Designing a nanobody against CutA

The target is the divalent-cation tolerance protein CutA from an unclassified Polynucleobacter: MSKICLLITTFPSAEEAQVFGKLVVGNHLAACIQIQAPCTSIYQWEGVLETTQEYPVHIKTASSNKEALKKFIREHHSYEVPEIVCIDVDDVDTTYAEWVVNQTNKENKK

The starting nanobody, numbered sequentially along its chain: QVQLQESGGGLVQAGGSLRLSCAASGSISSSGITGWYRQAPGKQREFVAISDDENALYAGSVKGRFTISRDNAKNTVYLQMNSLEPEDTAVYYCNVFQDNESYWGQGTQVTVSA

This is the structural model for those sequences.
């Protein structure tokens, strides 16, 4: 089992992504949120072909937090059906992986 | 284990205000994440507001009209709802997320008449 995972989701604005990121990092659900440049998303929604601008975010967290982070996003995201894609990290620098795990350890909050 | 009970719902005319309260039976952590959701008849539950002590995020449809807050001494979360519209009619649910657990209240009905 890999030590860390990468979770990908999107937001309709950089502001929303930033506030969301502060919440998950501050709660130690994630070590880092990296807000990407905006992208154009094209998809069908309720029978309508949509073209929208979105802000992808890359979230690094400990594998032990993966299910909690997914649950949090599903329940607290502004979208009805948010993108929640997890990638288990097969190969990662040991020092970086340890940092991610330590940042998501709630014992370190104090 | 945290148990949540919402109150403060009711019937109000459009343009009016209501303040919802959510009392917690257990302690809400200072870093805990609190939120409000709502569900109108025949619709999916939708996000309204989420916050910790420092940050708040609102659904676009309520931004500028609703304010989430909390009183950690009373273990209570609030939702101040101003400039209410008929489209705000729903059952409102309180949520607390802490220690990787999500806790939900039973809901309080808000009805906004035209």
């Amino acid at each position: 089992m890999s030590k860390i995972c990468l979770l990908i989701t999107t937001f309709p604005s950089a502001e929303e992504a930033q506030v969301f990121g502060k919440l998950v990092v501050g709660n130690h659900l994630a070590a880092c949120i990296q807000i990407q440049a905006p992208c154009t998303s094209i998809y069908q929604w309720e029978g309508v072909l949509e073209t929208t601008q979105e802000y992808p975010v890359h979230i690094k967290t400990a594998s032990s937090n993966k299910e909690a982070l997914k649950k949090f996003i599903r329940e607290h995201h502004s979208y009805e059906v948010p993108e929640i894609v997890c990638i288990d990290v097969d190969d990662v620098d040991t020092t970086y992986a340890e940092w991610v795990v330590n940042q998501t350890n709630k014992e370190n909050k104090k | 284990q945290v148990q949540l009970q919402e109150s403060g719902g009711g019937l109000v005319q459009a343009g009016g205000s209501l303040r919802l309260s959510c009392a917690a039976s257990g302690s809400i952590s200072s870093s805990g994440i609190t939120g409000w959701y709502r569900q109108a008849p025949g619709k999916q539950r939708e996000f309204v507001a989420i916050s910790d002590d420092e940050n708040a995020l609102y659904a676009g449809s309520v931004k500028g009209r609703f304010t989430i807050s909390r009183d950690n001494a009373k273990n209570t979360v609030y939702l101040q709802m101003n400039s209410l519209e008929p489209e705000d009619t729903a059952v409102y649910y309180c949520n607390v997320f802490q220690d990787n657990e999500s806790y939900w209240g039973q809901g309080t009905q808000v009805t906004v008449s035209a």

All structures and changes in binding described here come from computation, not measurement.

Problem: With the starting nanobody as the reference, what does N55→Y in CDR2 do?

Solution: It ranks about the same, so the reference stays. Tyrosine lies against the target's K22 just as asparagine does, and the larger ring finds no new partner. Elsewhere, binder Q44 gains a hydrogen bond to target E80.

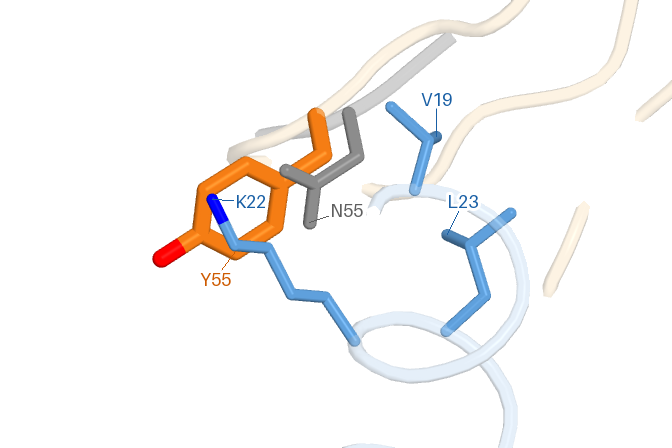
N55→Y beside target V19, K22 and L23, with the old side chain in gray, the new one in orange and target residues in blue. Only one of the repeated predictions is pictured each time, with dashes for its possible hydrogen bonds; the text counts only contacts that most of the models share.

Problem: How does the binder respond to S51→A, also in CDR2?

Solution: The modelled interaction is essentially unchanged, and S51 stays. Either side chain only grazes the target's L23, so the hydroxyl seems to matter little to the interface.

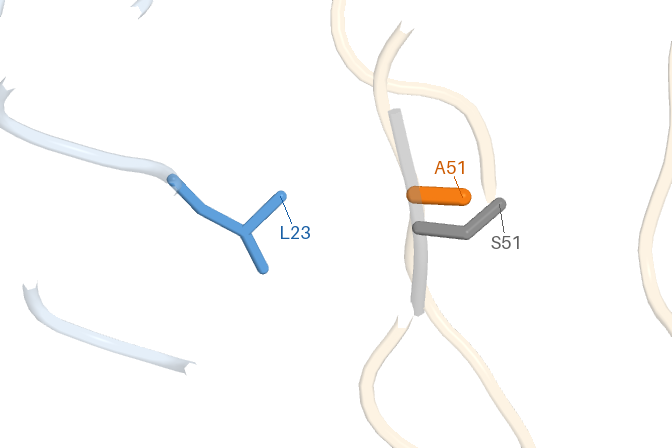
S51→A with target L23.

Problem: What comes of F97→Y in CDR3?

Solution: The design ranks level with the reference and is set aside. Phenylalanine sits against target L29, F72 and H76, while tyrosine keeps the first two and trades H76 for N27. The added hydroxyl makes no hydrogen bond to the target.

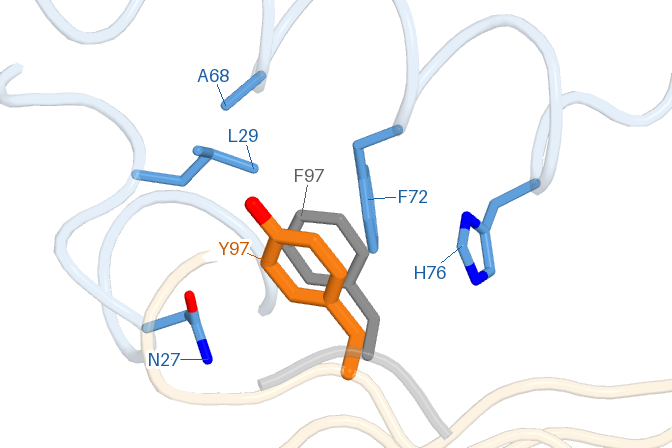
F97→Y among target N27, L29, A68, F72 and H76.

Problem: What if D52→P in CDR2 is paired with N100→T in CDR3?

Solution: The pair ranks worse and is dropped. In the reference, binder D52 touches target L23 and binder N100 touches target A68. The variant cannot be placed reliably on the target, so its contacts offer no explanation. Proline may strain the loop, but the two effects cannot be separated.

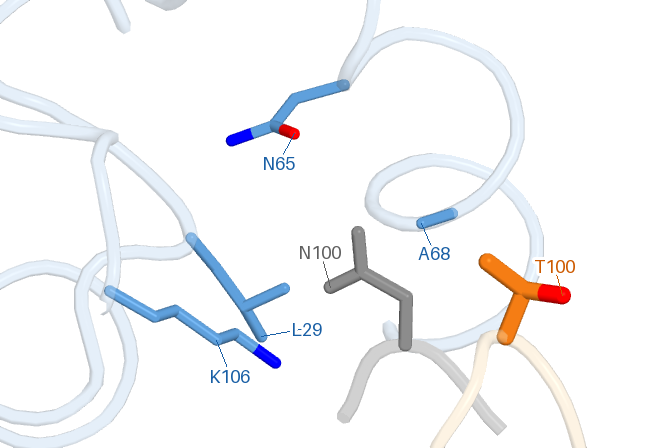
N100→T with target L29, N65, A68 and K106.

Problem: Does S31→N in CDR1 change anything?

Solution: By the model, this design is more likely to bind, and it becomes the reference. Serine offers only a hydrogen bond from its backbone to target N27. Asparagine keeps that bond, rests against N27 and adds a hydrogen bond to the backbone of target G26. The longer polar side chain probably reaches a partner that serine cannot.

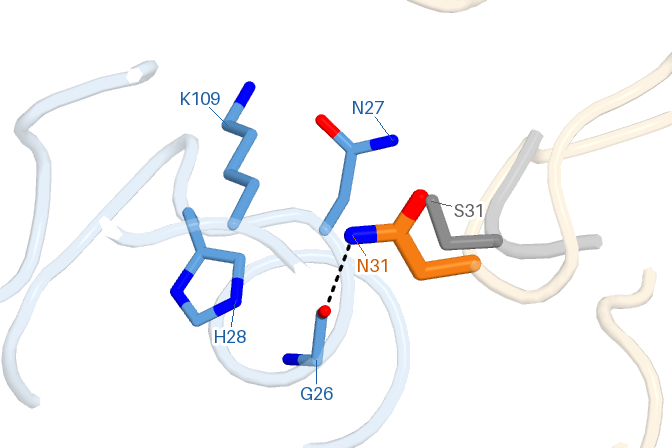
S31→N near target G26, N27, H28 and K109.

Problem: With N31 in place, what is the effect of D52→N?

Solution: The modelled interaction gets stronger, and N52 joins the reference. Both residues contact target L23, so the local contacts do not explain the gain, though a neutral amide may suit a hydrophobic neighbor better than a charged carboxylate does. Farther away, binder N100 gains a hydrogen bond to target K106, while binder Y37 loses its bonds to the backbone of target E75 and H76.

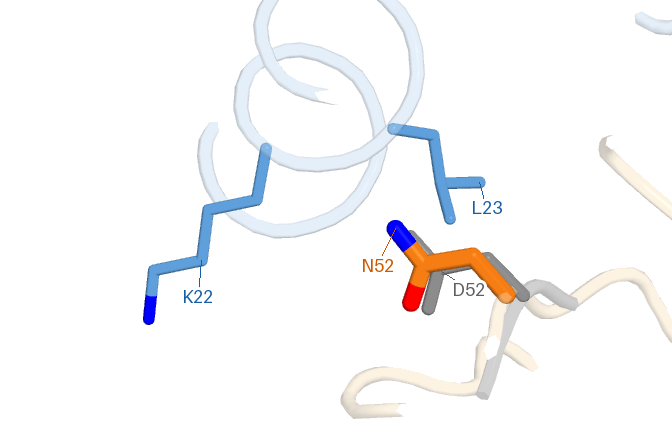
D52→N next to target K22 and L23.

Problem: What happens when the same position takes a ring, N52→F?

Solution: It ranks far worse, so N52 stays. Phenylalanine extends the contact from target L23 to G26 and N27. However, binder N31 no longer lies against N27, binder N95 loses its packing with target H76, and binder N100 loses a hydrogen bond to target N65. A new salt bridge from binder E101 to target K71 does not compensate. The ring may crowd the spot that N31 uses.

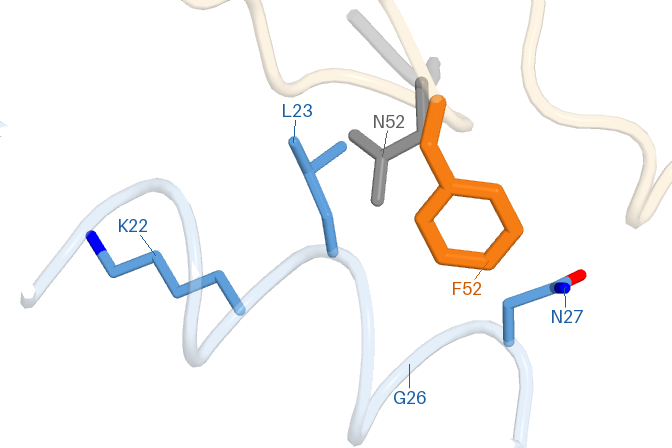
N52→F with target K22, L23, G26 and N27.

Problem: How do L57→I in CDR2 and N100→P fare together?

Solution: The modelled interaction becomes much weaker, and neither is kept. Isoleucine retains leucine's contacts with target E16 and V19 and adds F20 and L23. Proline, however, gives up asparagine's hydrogen bonds to target N65 and K106 and its contact with A68, only brushing K106. Losing the amide is a plausible cause, though this round does not isolate it.

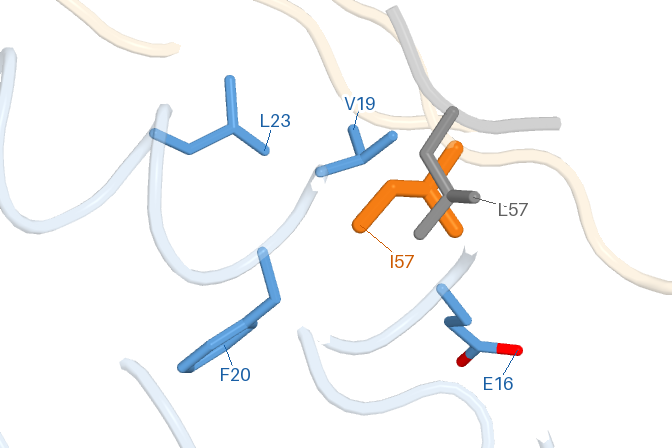
L57→I beside target E16, V19, F20 and L23.

Problem: What follows from combining I50→V and L57→R in CDR2 with N100→F?

Solution: The combination ranks worse and is discarded. Binder V50 still touches target L23, while R57 keeps V19 but loses E16. Binder F100 spreads across target H28, L29, N65, A68 and K106 without asparagine's hydrogen bonds, and binder N95 loses its bond to target H76. Broader packing may be a poor exchange for those polar links, but any of the substitutions could be responsible.

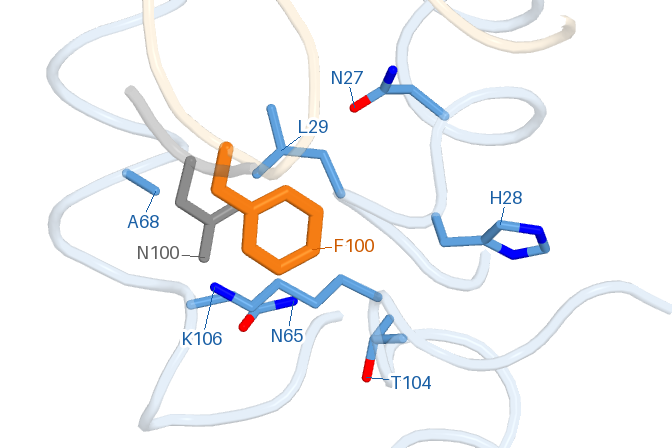
N100→F among target N27, H28, L29, N65, A68, T104 and K106.

Problem: What does N55→W do in CDR2?

Solution: The model finds it less likely to bind, and the reference stands. Tryptophan meets only target K22, as asparagine does, so that contact does not explain the decline. Binder N95 stops packing with target H76 and binder N100 loses its bond to target N65, hinting at a shift in how the nanobody sits.

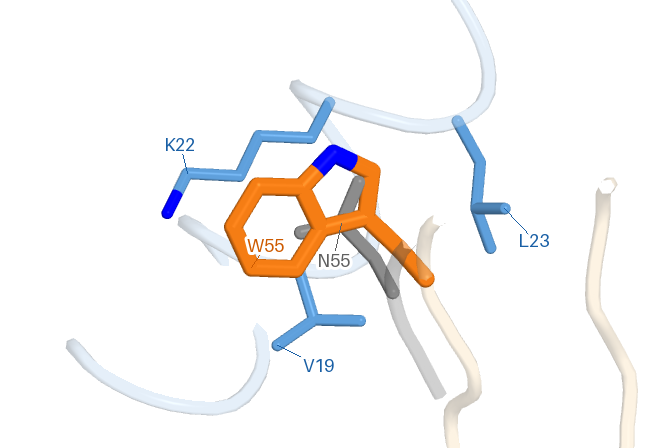
N55→W with target V19, K22 and L23.

Problem: Where does L57→W lead when joined by D99→G and N100→Q in CDR3?

Solution: This design ranks much worse and goes no further. Binder W57 holds target V19 but loses E16, and G99 loses aspartate's faint contact with target K106. Binder Q100 preserves the links to target N65 and A68 but not the hydrogen bond to K106. Glycine might also loosen the loop, though no single cause can be picked out.

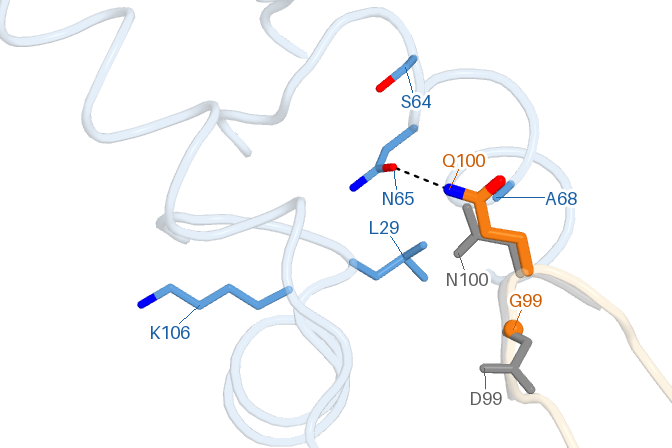
N100→Q and D99→G near target L29, S64, N65, A68 and K106.

Problem: What happens when N55→Y returns alongside F97→W?

Solution: The pair ranks better, and both enter the reference. Binder Y55 again touches just target K22. At position 97, phenylalanine's contacts with target N27, L29 and F72 give way to tryptophan's with L29, A68, K71, F72 and H76. Fuller coverage of this partly hydrophobic patch is the likelier source of the gain, since Y55 alone is neutral in the starting design, but W97 is never tried by itself.

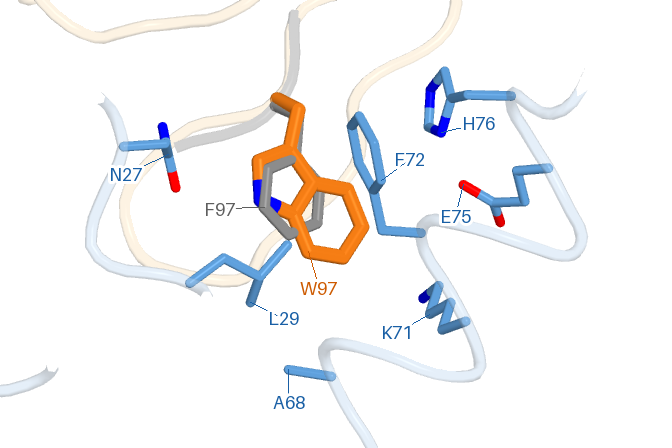
F97→W among target N27, L29, A68, K71, F72, E75 and H76.

Problem: How does the new reference take G32→H in CDR1 with W97→Q and N100→W?

Solution: Its modelled interaction weakens sharply, and all three are rejected. Binder H32, like glycine, hardly reaches target N27. Binder Q97 retains only target F72 out of tryptophan's broad patch. Binder W100 still bonds to target N65 but merely rests against K106, and binder N31 loses its backbone bond to N27. The shrunken contact at 97 probably contributes.

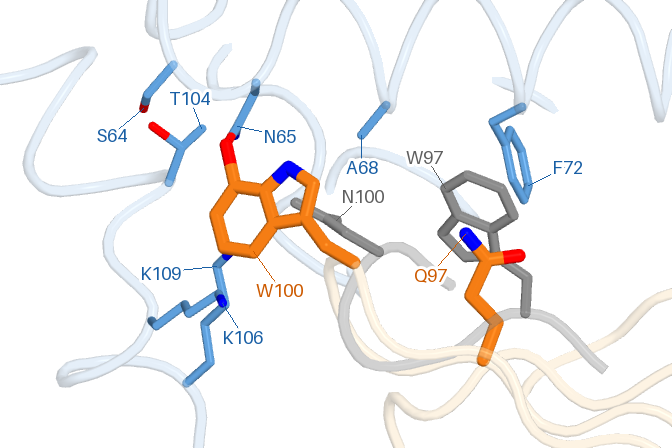
N100→W and W97→Q with target S64, N65, A68, F72, T104, K106 and K109.

Problem: What about L57→F together with W97→L?

Solution: By the model, binding is far less likely, so the reference holds. No dependable arrangement of the complex emerges to explain why. Leucine may be too small to cover tryptophan's patch around target F72, or phenylalanine may fit poorly beside target E16 and V19.

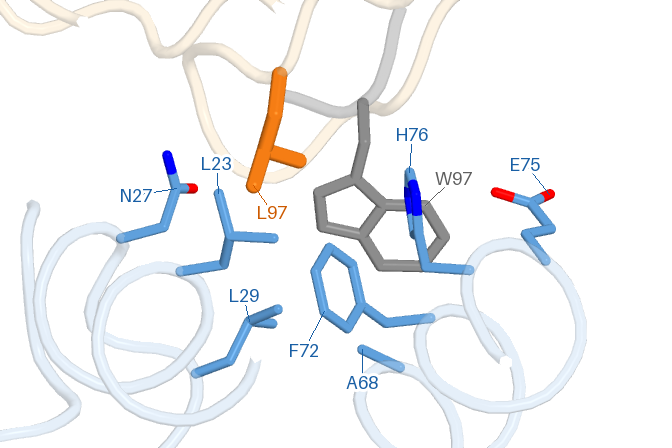
W97→L with target L23, N27, L29, A68, F72, E75 and H76.

Problem: What results from Y55→T, L57→R and W97→M?

Solution: The variant ranks far worse and is not carried forward. Its position on the target is again too uncertain to read contacts from. Methionine is hydrophobic but lacks tryptophan's flat surface, which may matter, although the binder residues facing target K22 and V19 change too.

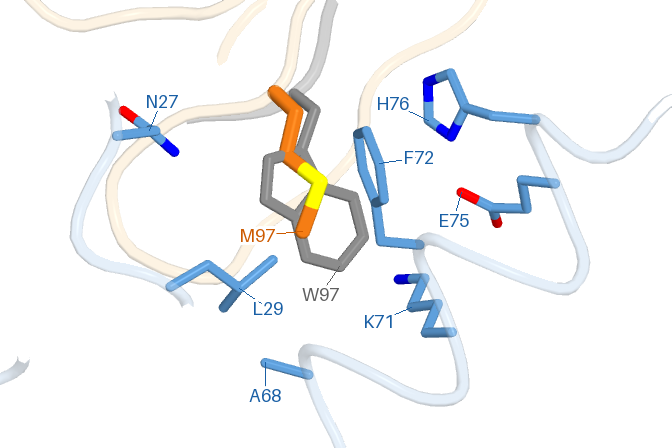
W97→M with target N27, L29, A68, K71, F72, E75 and H76.

Problem: What do S29→Y and G32→A in CDR1 do in combination with L57→T?

Solution: The modelled interaction strengthens, and all three pass into the reference. Binder S29 has no lasting contact, whereas tyrosine lies against N108 and K110 in the target's tail. Nearby, binder S30 gains hydrogen bonds to the backbone of target K109, and binder N31 gains one to target N108. Binder A32, like glycine, only skims target N27. Binder T57 keeps target V19 and exchanges contact with E16 for a hydrogen bond to E15. Both the tail contacts and the new hydroxyl may help, but their shares are unknown.

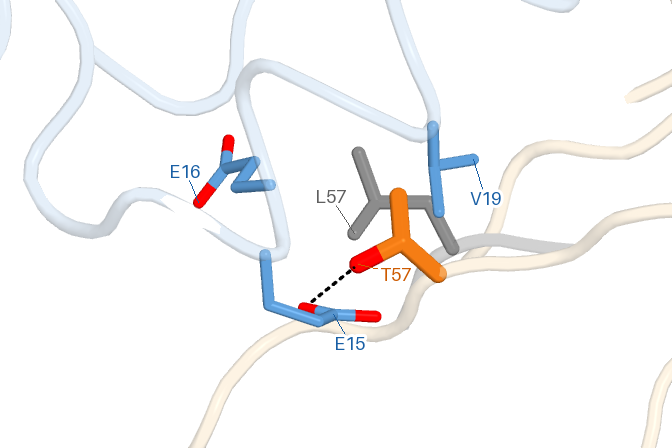
L57→T beside target E15, E16 and V19.

This reference is the best design overall, ranking far better than the start with a confidently predicted interface. It carries S29→Y, S31→N, G32→A, D52→N, N55→Y, L57→T and F97→W: QVQLQESGGGLVQAGGSLRLSCAASGSIYSNAITGWYRQAPGKQREFVAISNDEYATYAGSVKGRFTISRDNAKNTVYLQMNSLEPEDTAVYYCNVWQDNESYWGQGTQVTVSA

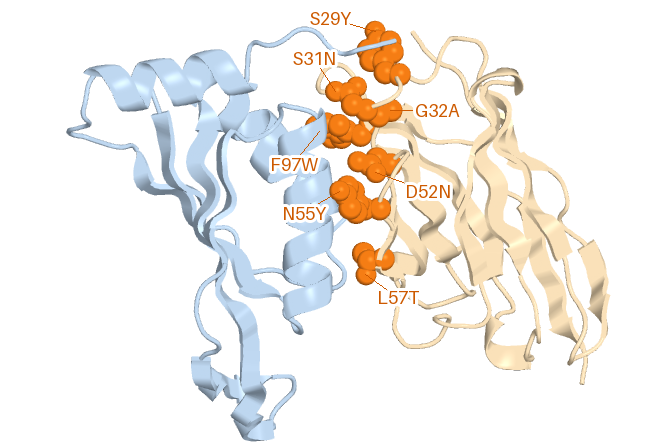
The final complex, with the target in pale blue, the binder in pale orange and the side chains that differ from the start as orange spheres.

The predictions favor a binder with a hydrophobic center and polar edges. Binder I33 and I50 cover target L23 and F72, while a large aromatic at 97, preferably tryptophan, covers target L29, A68, K71 and F72. Binder Y37 and N95 meet target H76, with Q44 and S102 bonding to target E80 and E75.

Around that center, the clearest preferences are asparagine at binder 31, reaching target G26 and N27, and asparagine at 52, beside target L23. Tyrosine at 29 for the target's tail and threonine at 57 for target E15 and V19 are favored as part of a combination. Asparagine at 100, bonding to target N65, looks worth keeping, since every design replacing it ranks lower, though always with other substitutions present. The predictions argue against phenylalanine at 52, tryptophan at 55 and, less directly, nonaromatic residues at 97. They also caution against adding bulk for wider contact when it costs existing hydrogen bonds.